Mutating a nanobody against an Rrf2 family protein

The starting design was a nanobody of 118 residues, and the modelling could not place it with any confidence on its target, an Rrf2 family protein from Eubacteriales.

Target sequence, possibly one domain of the protein: MLFTKESDYAIRVIRALQDGGKKTIKELCELEQIPSAFGYKILQKMNKSGLIEIRRGPKGGYQLAKDIGEFTLYDVVTAIEPDFAVMECVHHSCIRNESKEGCAVHRELLGIQHSVEKLLKKKTMADILKK

Starting nanobody: QVQLQESGGGLVQAGGSLRLSCAASGYGTNFYAMGWYRQAPGKEREFVAAIERGGFTEYADSVKGRFTISRDNAKNTVYLQMNSLKPEDTAVYYCAAARFSAGGFDYWGQGTQVTVSS

A model of the two together, with the target as the first chain:
């Protein structure tokens, strides 16, 4: 599948935090209907990537680390799927390519991968989420 | 806190080579892009080279064919191989990083001096 459930959940977290407020994991999972089993994992990946940060204290929670105009859908997807690819062989040598010239299918898939990445980078999350 | 640490600068004769390294440490170091800028005394900081997470590179016209940028994603390190150095390459070289594909370079190192003698 080109996009995973975890990527969808990450997009929902960005949407829930776009007003600049802090929210707890419980609030985020309830607001965006994210299964609790995935909530911590998604937030941890997003925090490690620098999309969100943890605010400590009595009114702590999760908050965007950057304005939604400063990152794209590509950035969200790759925070969850760092090896994002349209096909498994995009990141590996083609098994059938034992020749000097390389696999023609592999070259075609690299071109498709590049085109998908360009589309994901085309708009910021602000462009996507604002009306 | 993200920290970028440059190394590999120094004094070299014209025509010589140097290899700069920049190691990223701290929180959230999987940057979209890393690169190098330089600043000679009395001049504005100028772009030298950059490399994106996907491997795409860009070079300033003044260094094309002489400088090569590369990265080791496992070590969160970017390298600048500088060949055929000229006195006009003398500058403080700064490592820079962009966390995301929009918003530009947000993180900067302290700089390393490169001096090319004639």
């Amino acid at each position: 599948m080109l996009f995973t459930k975890e990527s969808d959940y990450a997009i929902r977290v960005i949407r829930a935090l776009q007003d600049g407020g802090k929210k707890t994991i419980k609030e985020l999972c309830e607001l965006e209907q994210i299964p609790s089993a995935f909530g911590y994992k998604i937030l941890q990946k997003m925090n490690k990537s620098g999309l969100i940060e943890i605010r400590r204290g009595p009114k702590g929670g999760y908050q965007l680390a950057k304005d939604i105009g400063e990152f794209t859908l590509y950035d969200v997807v790759t925070a969850i799927e760092p090896d994002f690819a349209v096909m498994e062989c995009v990141h590996h040598s083609c098994i059938r390519n034992e020749s000097k010239e390389g696999c023609a299918v592999h070259r075609e898939l690299l071109g498709i991968q590049h085109s998908v990445e360009k589309l994901l980078k085309k708009k910021t999350m602000a462009d996507i989420l604002k009306k | 806190q993200v920290q970028l640490q440059e190394s590999g600068g120094g004094l070299v004769q014209a025509g010589g080579s140097l290899r700069l390294s920049c190691a990223a440490s701290g929180y959230g170091t999987n940057f979209y892009a890393m690169g190098w800028y330089r600043q000679a005394p009395g001049k504005e900081r100028e772009f030298v080279a950059a490399i994106e997470r996907g491997g795409f590179t860009e070079y300033a016209d003044s260094v094309k064919g002489r400088f090569t940028i590369s990265r080791d994603n496992a070590k969160n390190t970017v390298y600048l191989q500088m060949n055929s150095l000229k006195p006009e390459d003398t500058a403080v070289y700064y490592c820079a990083a962009a966390r995301f594909s929009a918003g530009g370079f947000d993180y900067w190192g302290q700089g390393t001096q490169v001096t090319v003698s004639s």

Every structure and every change in binding described here was computed, not measured. Each trial was compared with the parent, the best design up to that point. Residues are numbered sequentially along each chain, not by an antibody scheme.

The first trial put lysine in place of Arg99 and aspartate in place of Tyr107, both in the nanobody's CDR3 loop, and was predicted to impair binding. One mutation kept a positive charge, while the other traded an aromatic ring for an acid. Neither design had a dependable pose, so no contact could account for the result.

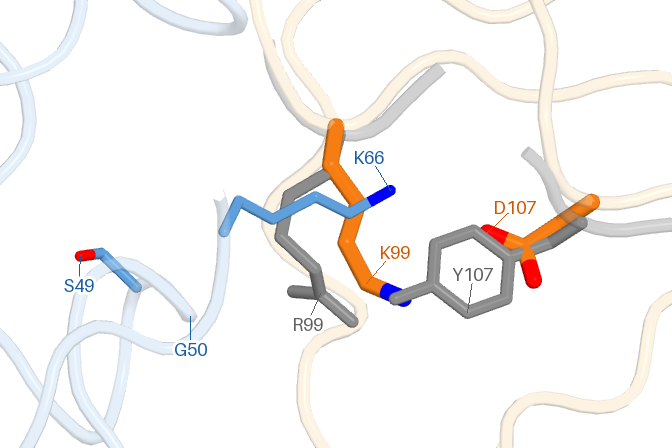
Lysine for Arg99 and aspartate for Tyr107 near target Ser49, Gly50 and Lys66, with old side chains gray, new ones orange and target residues blue. Throughout, dashed lines are the polar contacts of just the one model drawn; the discussion ignores those that don't recur across predictions.

Next came serine in place of Glu52 in CDR2, with arginine in place of Gly104 in CDR3. This variant was inferior by the score. It was more positively charged, but with its position still uncertain, neither mutation could be singled out.

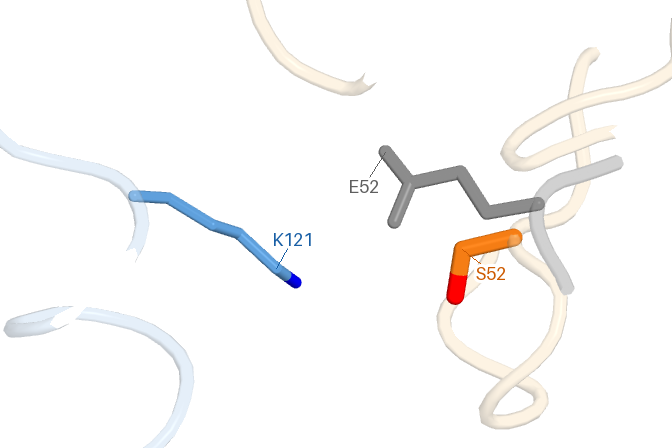
Serine in place of Glu52, with target Lys121.

The third trial, glutamine in place of Gly28 in CDR1 and alanine in place of Gly54 in CDR2, gave a predicted gain. A defined pose now emerged. Gln28 hydrogen-bonded to the backbone of target Asn47 and lay against target Gly50, while Ala54 made no lasting contact. A glutamine amide suits exposed backbone, though alanine might also have helped by stiffening its loop. The two were never separated, and both went into the new parent.

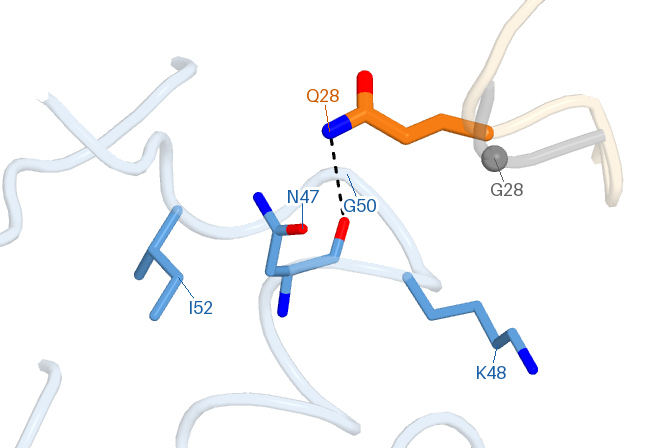
Glutamine in place of Gly28, with target Asn47, Lys48, Gly50 and Ile52.

Threonine in place of Ala102, in CDR3, was predicted to improve binding. Alanine had only rested against target Glu70. Threonine, which offers both a hydroxyl and a methyl group, kept that contact, hydrogen-bonded to the Glu70 backbone and touched target Phe71 as well. In CDR1, Gln28 gained a hydrogen bond to the backbone of target Ile52, and Thr29 and Asn30 bonded backbone to backbone with target Lys48. The nanobody's Asp106 lost a salt bridge to target Lys66, but the new bonds apparently outweighed it. Thr102 was carried forward.

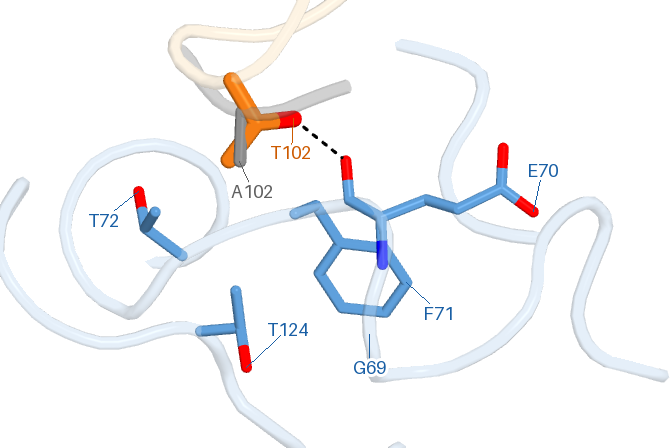
Threonine in place of Ala102, with target Glu70, Phe71 and Thr72.

Asparagine in place of Arg99 brought a large predicted loss. In the parent, this CDR3 arginine hydrogen-bonded to the backbone of target Ser49 and lay against Gly50, whereas the variant could not be reliably placed. Asparagine is neutral and much shorter, so it may have been unable to reach that backbone.

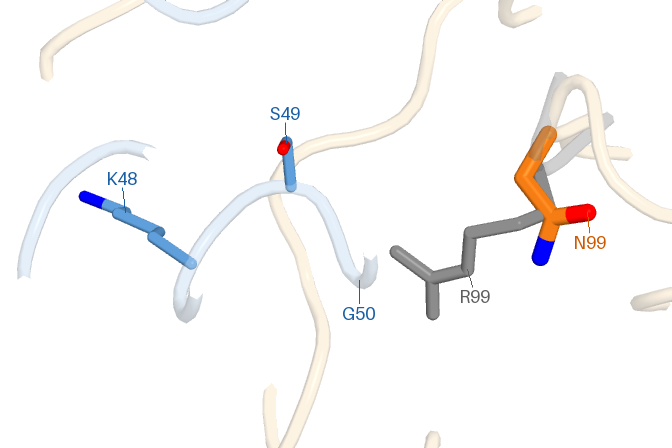
Asparagine in place of Arg99, laid onto the parent's pose, with target Lys48, Ser49 and Gly50.

Glutamine in place of Tyr27, in CDR1, left predicted binding essentially unchanged. The tyrosine had hydrogen-bonded to target Asn47. Glutamine held no persistent contact, and neighbouring Gln28 lost its bond to the backbone of target Ile52. Those bonds seemed to count for little at this stage, and the parent stayed.

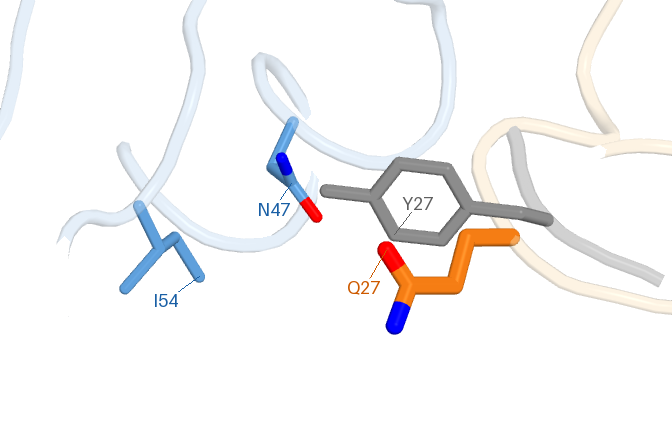
Glutamine in place of Tyr27, with target Asn47 and Ile54.

With alanine in place of Asp106, in CDR3, the design was superior by the score. Neither side chain made a stable contact with the target, the aspartate having already lost its salt bridge. The one new bond was elsewhere, between the nanobody's Tyr27 and target Glu53. Removing a charge that no longer had a target partner may have let the loops settle, but the contacts offered no direct explanation. This variant became the parent.

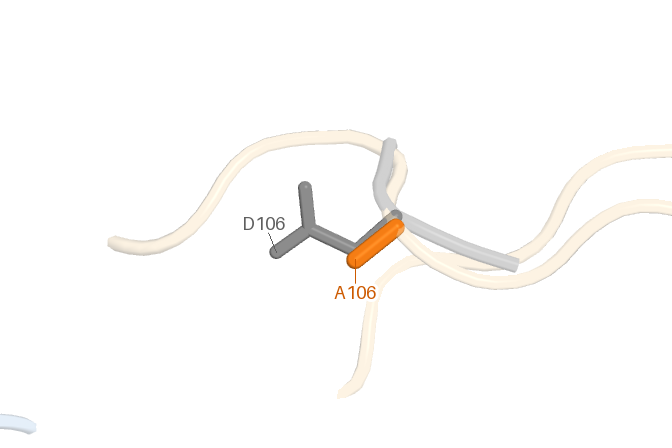
Alanine in place of Asp106, with no target residue close enough to draw.

The eighth trial combined arginine in place of Gln28 with glutamine in place of Arg99, and was predicted to impair binding severely. Gln28 had been hydrogen-bonding to target Glu53 and to the backbones of Asn47 and Ile52, and Arg99 to the backbone of target Ser49. The variant had no convincing pose. Both mutations disturbed partners of the same stretch of target, so this trial could not divide the blame.

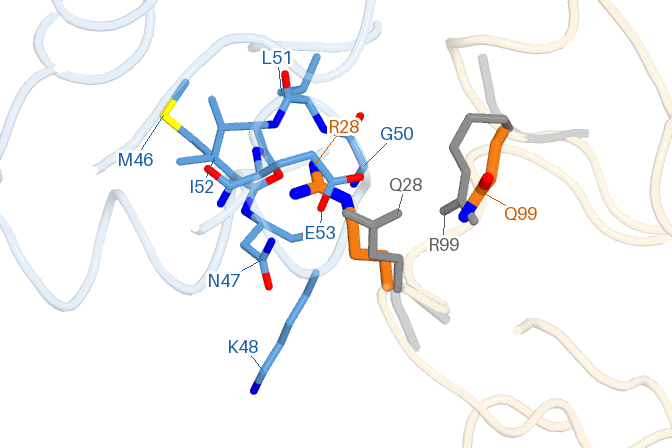
Arginine for Gln28 and glutamine for Arg99, laid onto the parent's pose, with target Asn47, Gly50, Ile52 and Glu53.

Leucine in place of Tyr32 in CDR1, together with isoleucine in place of Ser101 in CDR3, was far inferior by the score. Tyr32 had packed against target Tyr74 and Lys121 and hydrogen-bonded to the lysine. Ser101 had hydrogen-bonded to target Thr72 and Asp75, with its backbone also holding Asp75. Both mutations replaced a hydroxyl-bearing side chain with plain hydrocarbon, a likely mismatch for this polar patch, and the pose became uncertain.

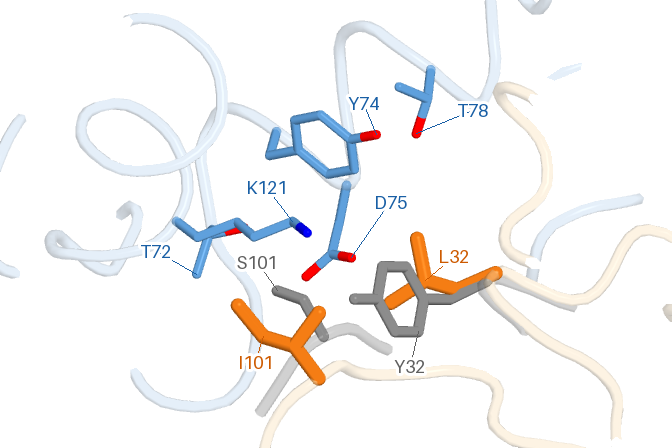
Leucine for Tyr32 and isoleucine for Ser101, laid onto the parent's pose, with target Thr72, Tyr74, Asp75 and Lys121.

Arginine in place of Ser101, tried alone, produced a large predicted loss. The backbone bond to target Asp75 survived, but the serine's side-chain bonds to Thr72 and Asp75 were gone. The arginine lay against target Lys121, bringing positive charges together. Meanwhile the nanobody's Tyr32 lost its hold on that lysine, and Arg99 its bond to target Ser49. A nearby aspartate might seem to invite arginine, but the site appeared to need something small.

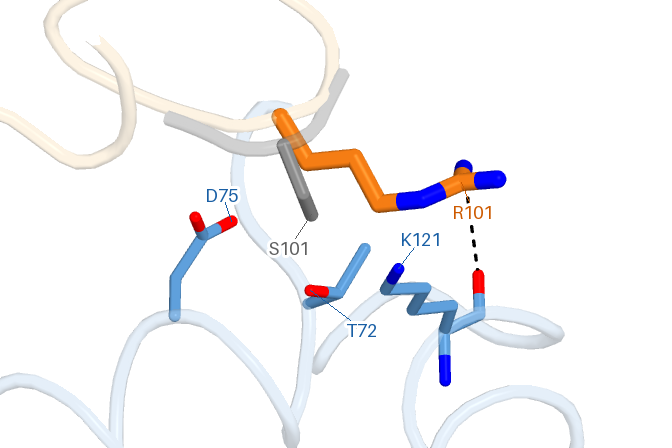
Arginine in place of Ser101, with target Thr72, Asp75 and Lys121.

Serine in place of Phe100, in CDR3, was predicted to impair binding sharply. The phenylalanine ring had nestled among target Gly50, Leu51, Lys66, Phe71 and Asp75, and without it no trustworthy pose remained. A small polar side chain cannot cover the leucine and phenylalanine as a ring does, which suggested that Phe100 was a hydrophobic anchor.

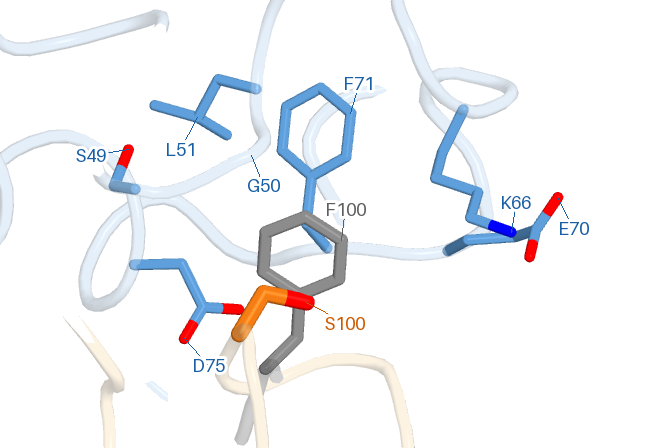
Serine in place of Phe100, laid onto the parent's pose, with target Gly50, Leu51, Lys66, Phe71 and Asp75.

The twelfth trial put arginine in place of Tyr27 and was inferior by the score. In this parent, the tyrosine lay against target Asn47 and hydrogen-bonded to both Asn47 and Glu53. Arginine made no lasting contact, even with that glutamate nearby. Glutamine had been tolerated here, but before the Glu53 bond formed, so the difference could reflect either the parent or the side chain.

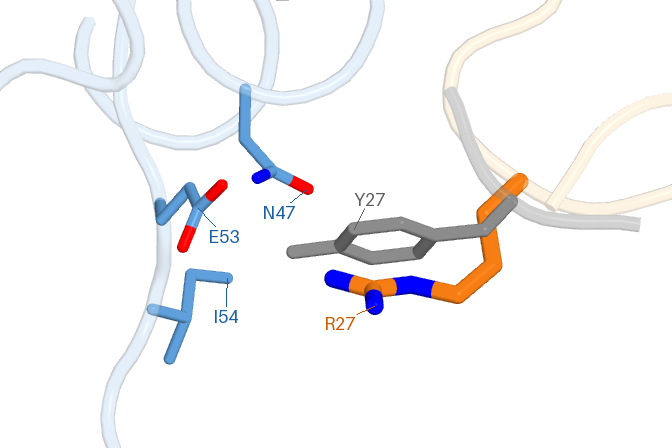
Arginine in place of Tyr27, with target Asn47, Glu53 and Ile54.

A large predicted loss followed from aspartate in place of Thr29, in CDR1. The threonine had bonded to target Lys48 through the two backbones, and the variant could not be placed with confidence. Aspartate could in principle make the same bond, so the contacts did not explain the loss.

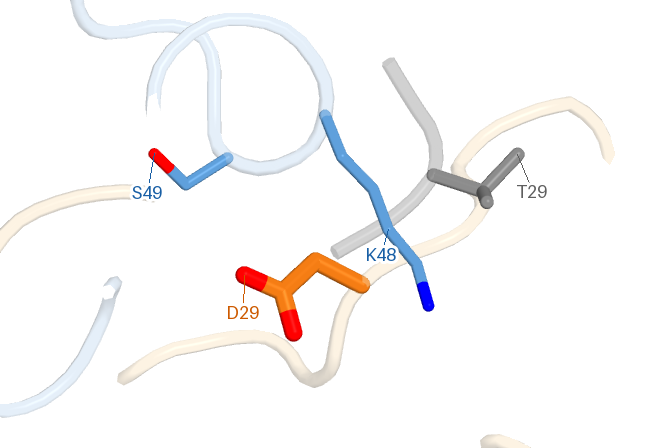
Aspartate in place of Thr29, with target Lys48 and Ser49.

Isoleucine in place of Thr29 was also far inferior by the score. Again the pose dissolved, although isoleucine is uncharged and branches as threonine does. Taken together, the two replacements hinted that threonine's compact shape or its hydroxyl helped CDR1 present its backbone to target Lys48.

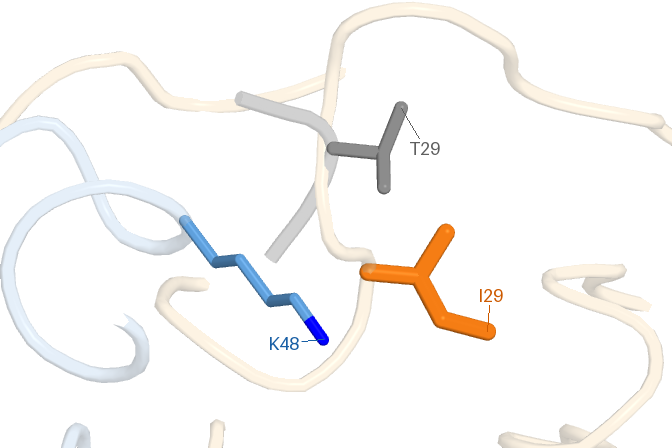
Isoleucine in place of Thr29, laid onto the parent's pose, with target Lys48.

Tyrosine in place of Phe56 in CDR2, paired with histidine in place of Ser101, was predicted to impair binding greatly. Phe56 had rested on target His114 and Glu117; tyrosine added a hydrogen bond to Glu117 but left His114. His101 kept the backbone bond to target Asp75, lost the serine's side-chain bonds and lay against target Lys121, from which the nanobody's Tyr32 came away. This resembled the arginine variant and cast suspicion on bulk at position 101, though Tyr56 was never tested alone.

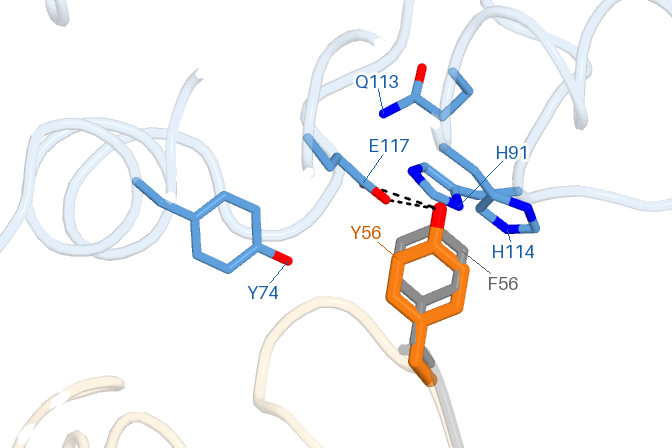
Tyrosine in place of Phe56, with target Tyr74, His114 and Glu117.

Glutamine in place of Arg99, this time alone, gave a large predicted loss. The arginine had bonded to the backbone of target Ser49, and the variant had no reliable pose. This mutation was therefore enough to account for the eighth trial, leaving the effect of Arg28 unknown. Both neutral amides had done badly here, and lysine had appeared only in an inferior pair, so arginine's reach and guanidinium group probably mattered.

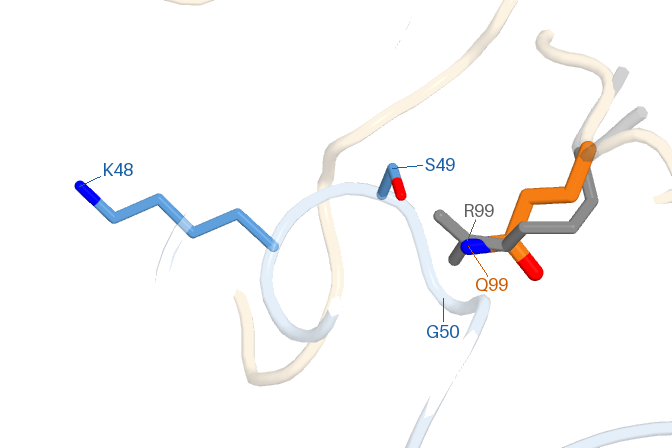
Glutamine in place of Arg99, laid onto the parent's pose, with target Lys48, Ser49 and Gly50.

The best design overall came from the seventh trial and carried Gln28, Ala54, Thr102 and Ala106. It was far superior to the start by the score, with a moderately confident predicted interface.

Its sequence: QVQLQESGGGLVQAGGSLRLSCAASGYQTNFYAMGWYRQAPGKEREFVAAIERAGFTEYADSVKGRFTISRDNAKNTVYLQMNSLKPEDTAVYYCAAARFSTGGFAYWGQGTQVTVSS

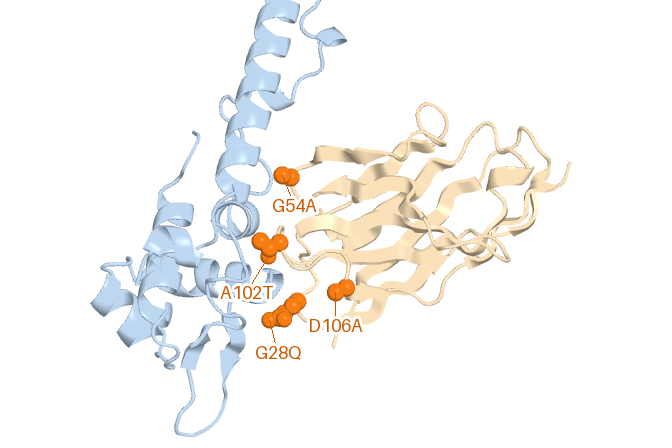
The whole final complex, with the target pale blue, the nanobody pale orange and side chains that differ from the start as orange spheres.

So what did this target want? Along its stretch from Asn47 to Glu53, the predictions favored hydrogen bonds, largely to backbone, from the nanobody's Gln28, Thr29, Asn30 and Arg99, with Tyr27 in a lesser role. Threonine at 29 and arginine at 99 were preferred to every replacement tried. In CDR3, the predictions also favored an aromatic ring at 100 against target Leu51 and Phe71, a small hydroxyl at 101 for target Thr72 and Asp75, threonine at 102 for the Glu70 backbone, and alanine over an unpaired acid at 106.

The rest of the modelled interface was less well tested. The nanobody's Tyr32 and Glu52 held target Tyr74 and Lys121, with Glu52 forming a salt bridge to the lysine. Its Arg53 bonded to target Thr78 and the Asp75 backbone, and its Phe56 rested on target His114 and Glu117. The predictions argued against shortening Arg99, removing the ring of Phe100, putting an acid or a larger hydrophobic residue at 29, and crowding target Lys121 with bulk or positive charge from position 101.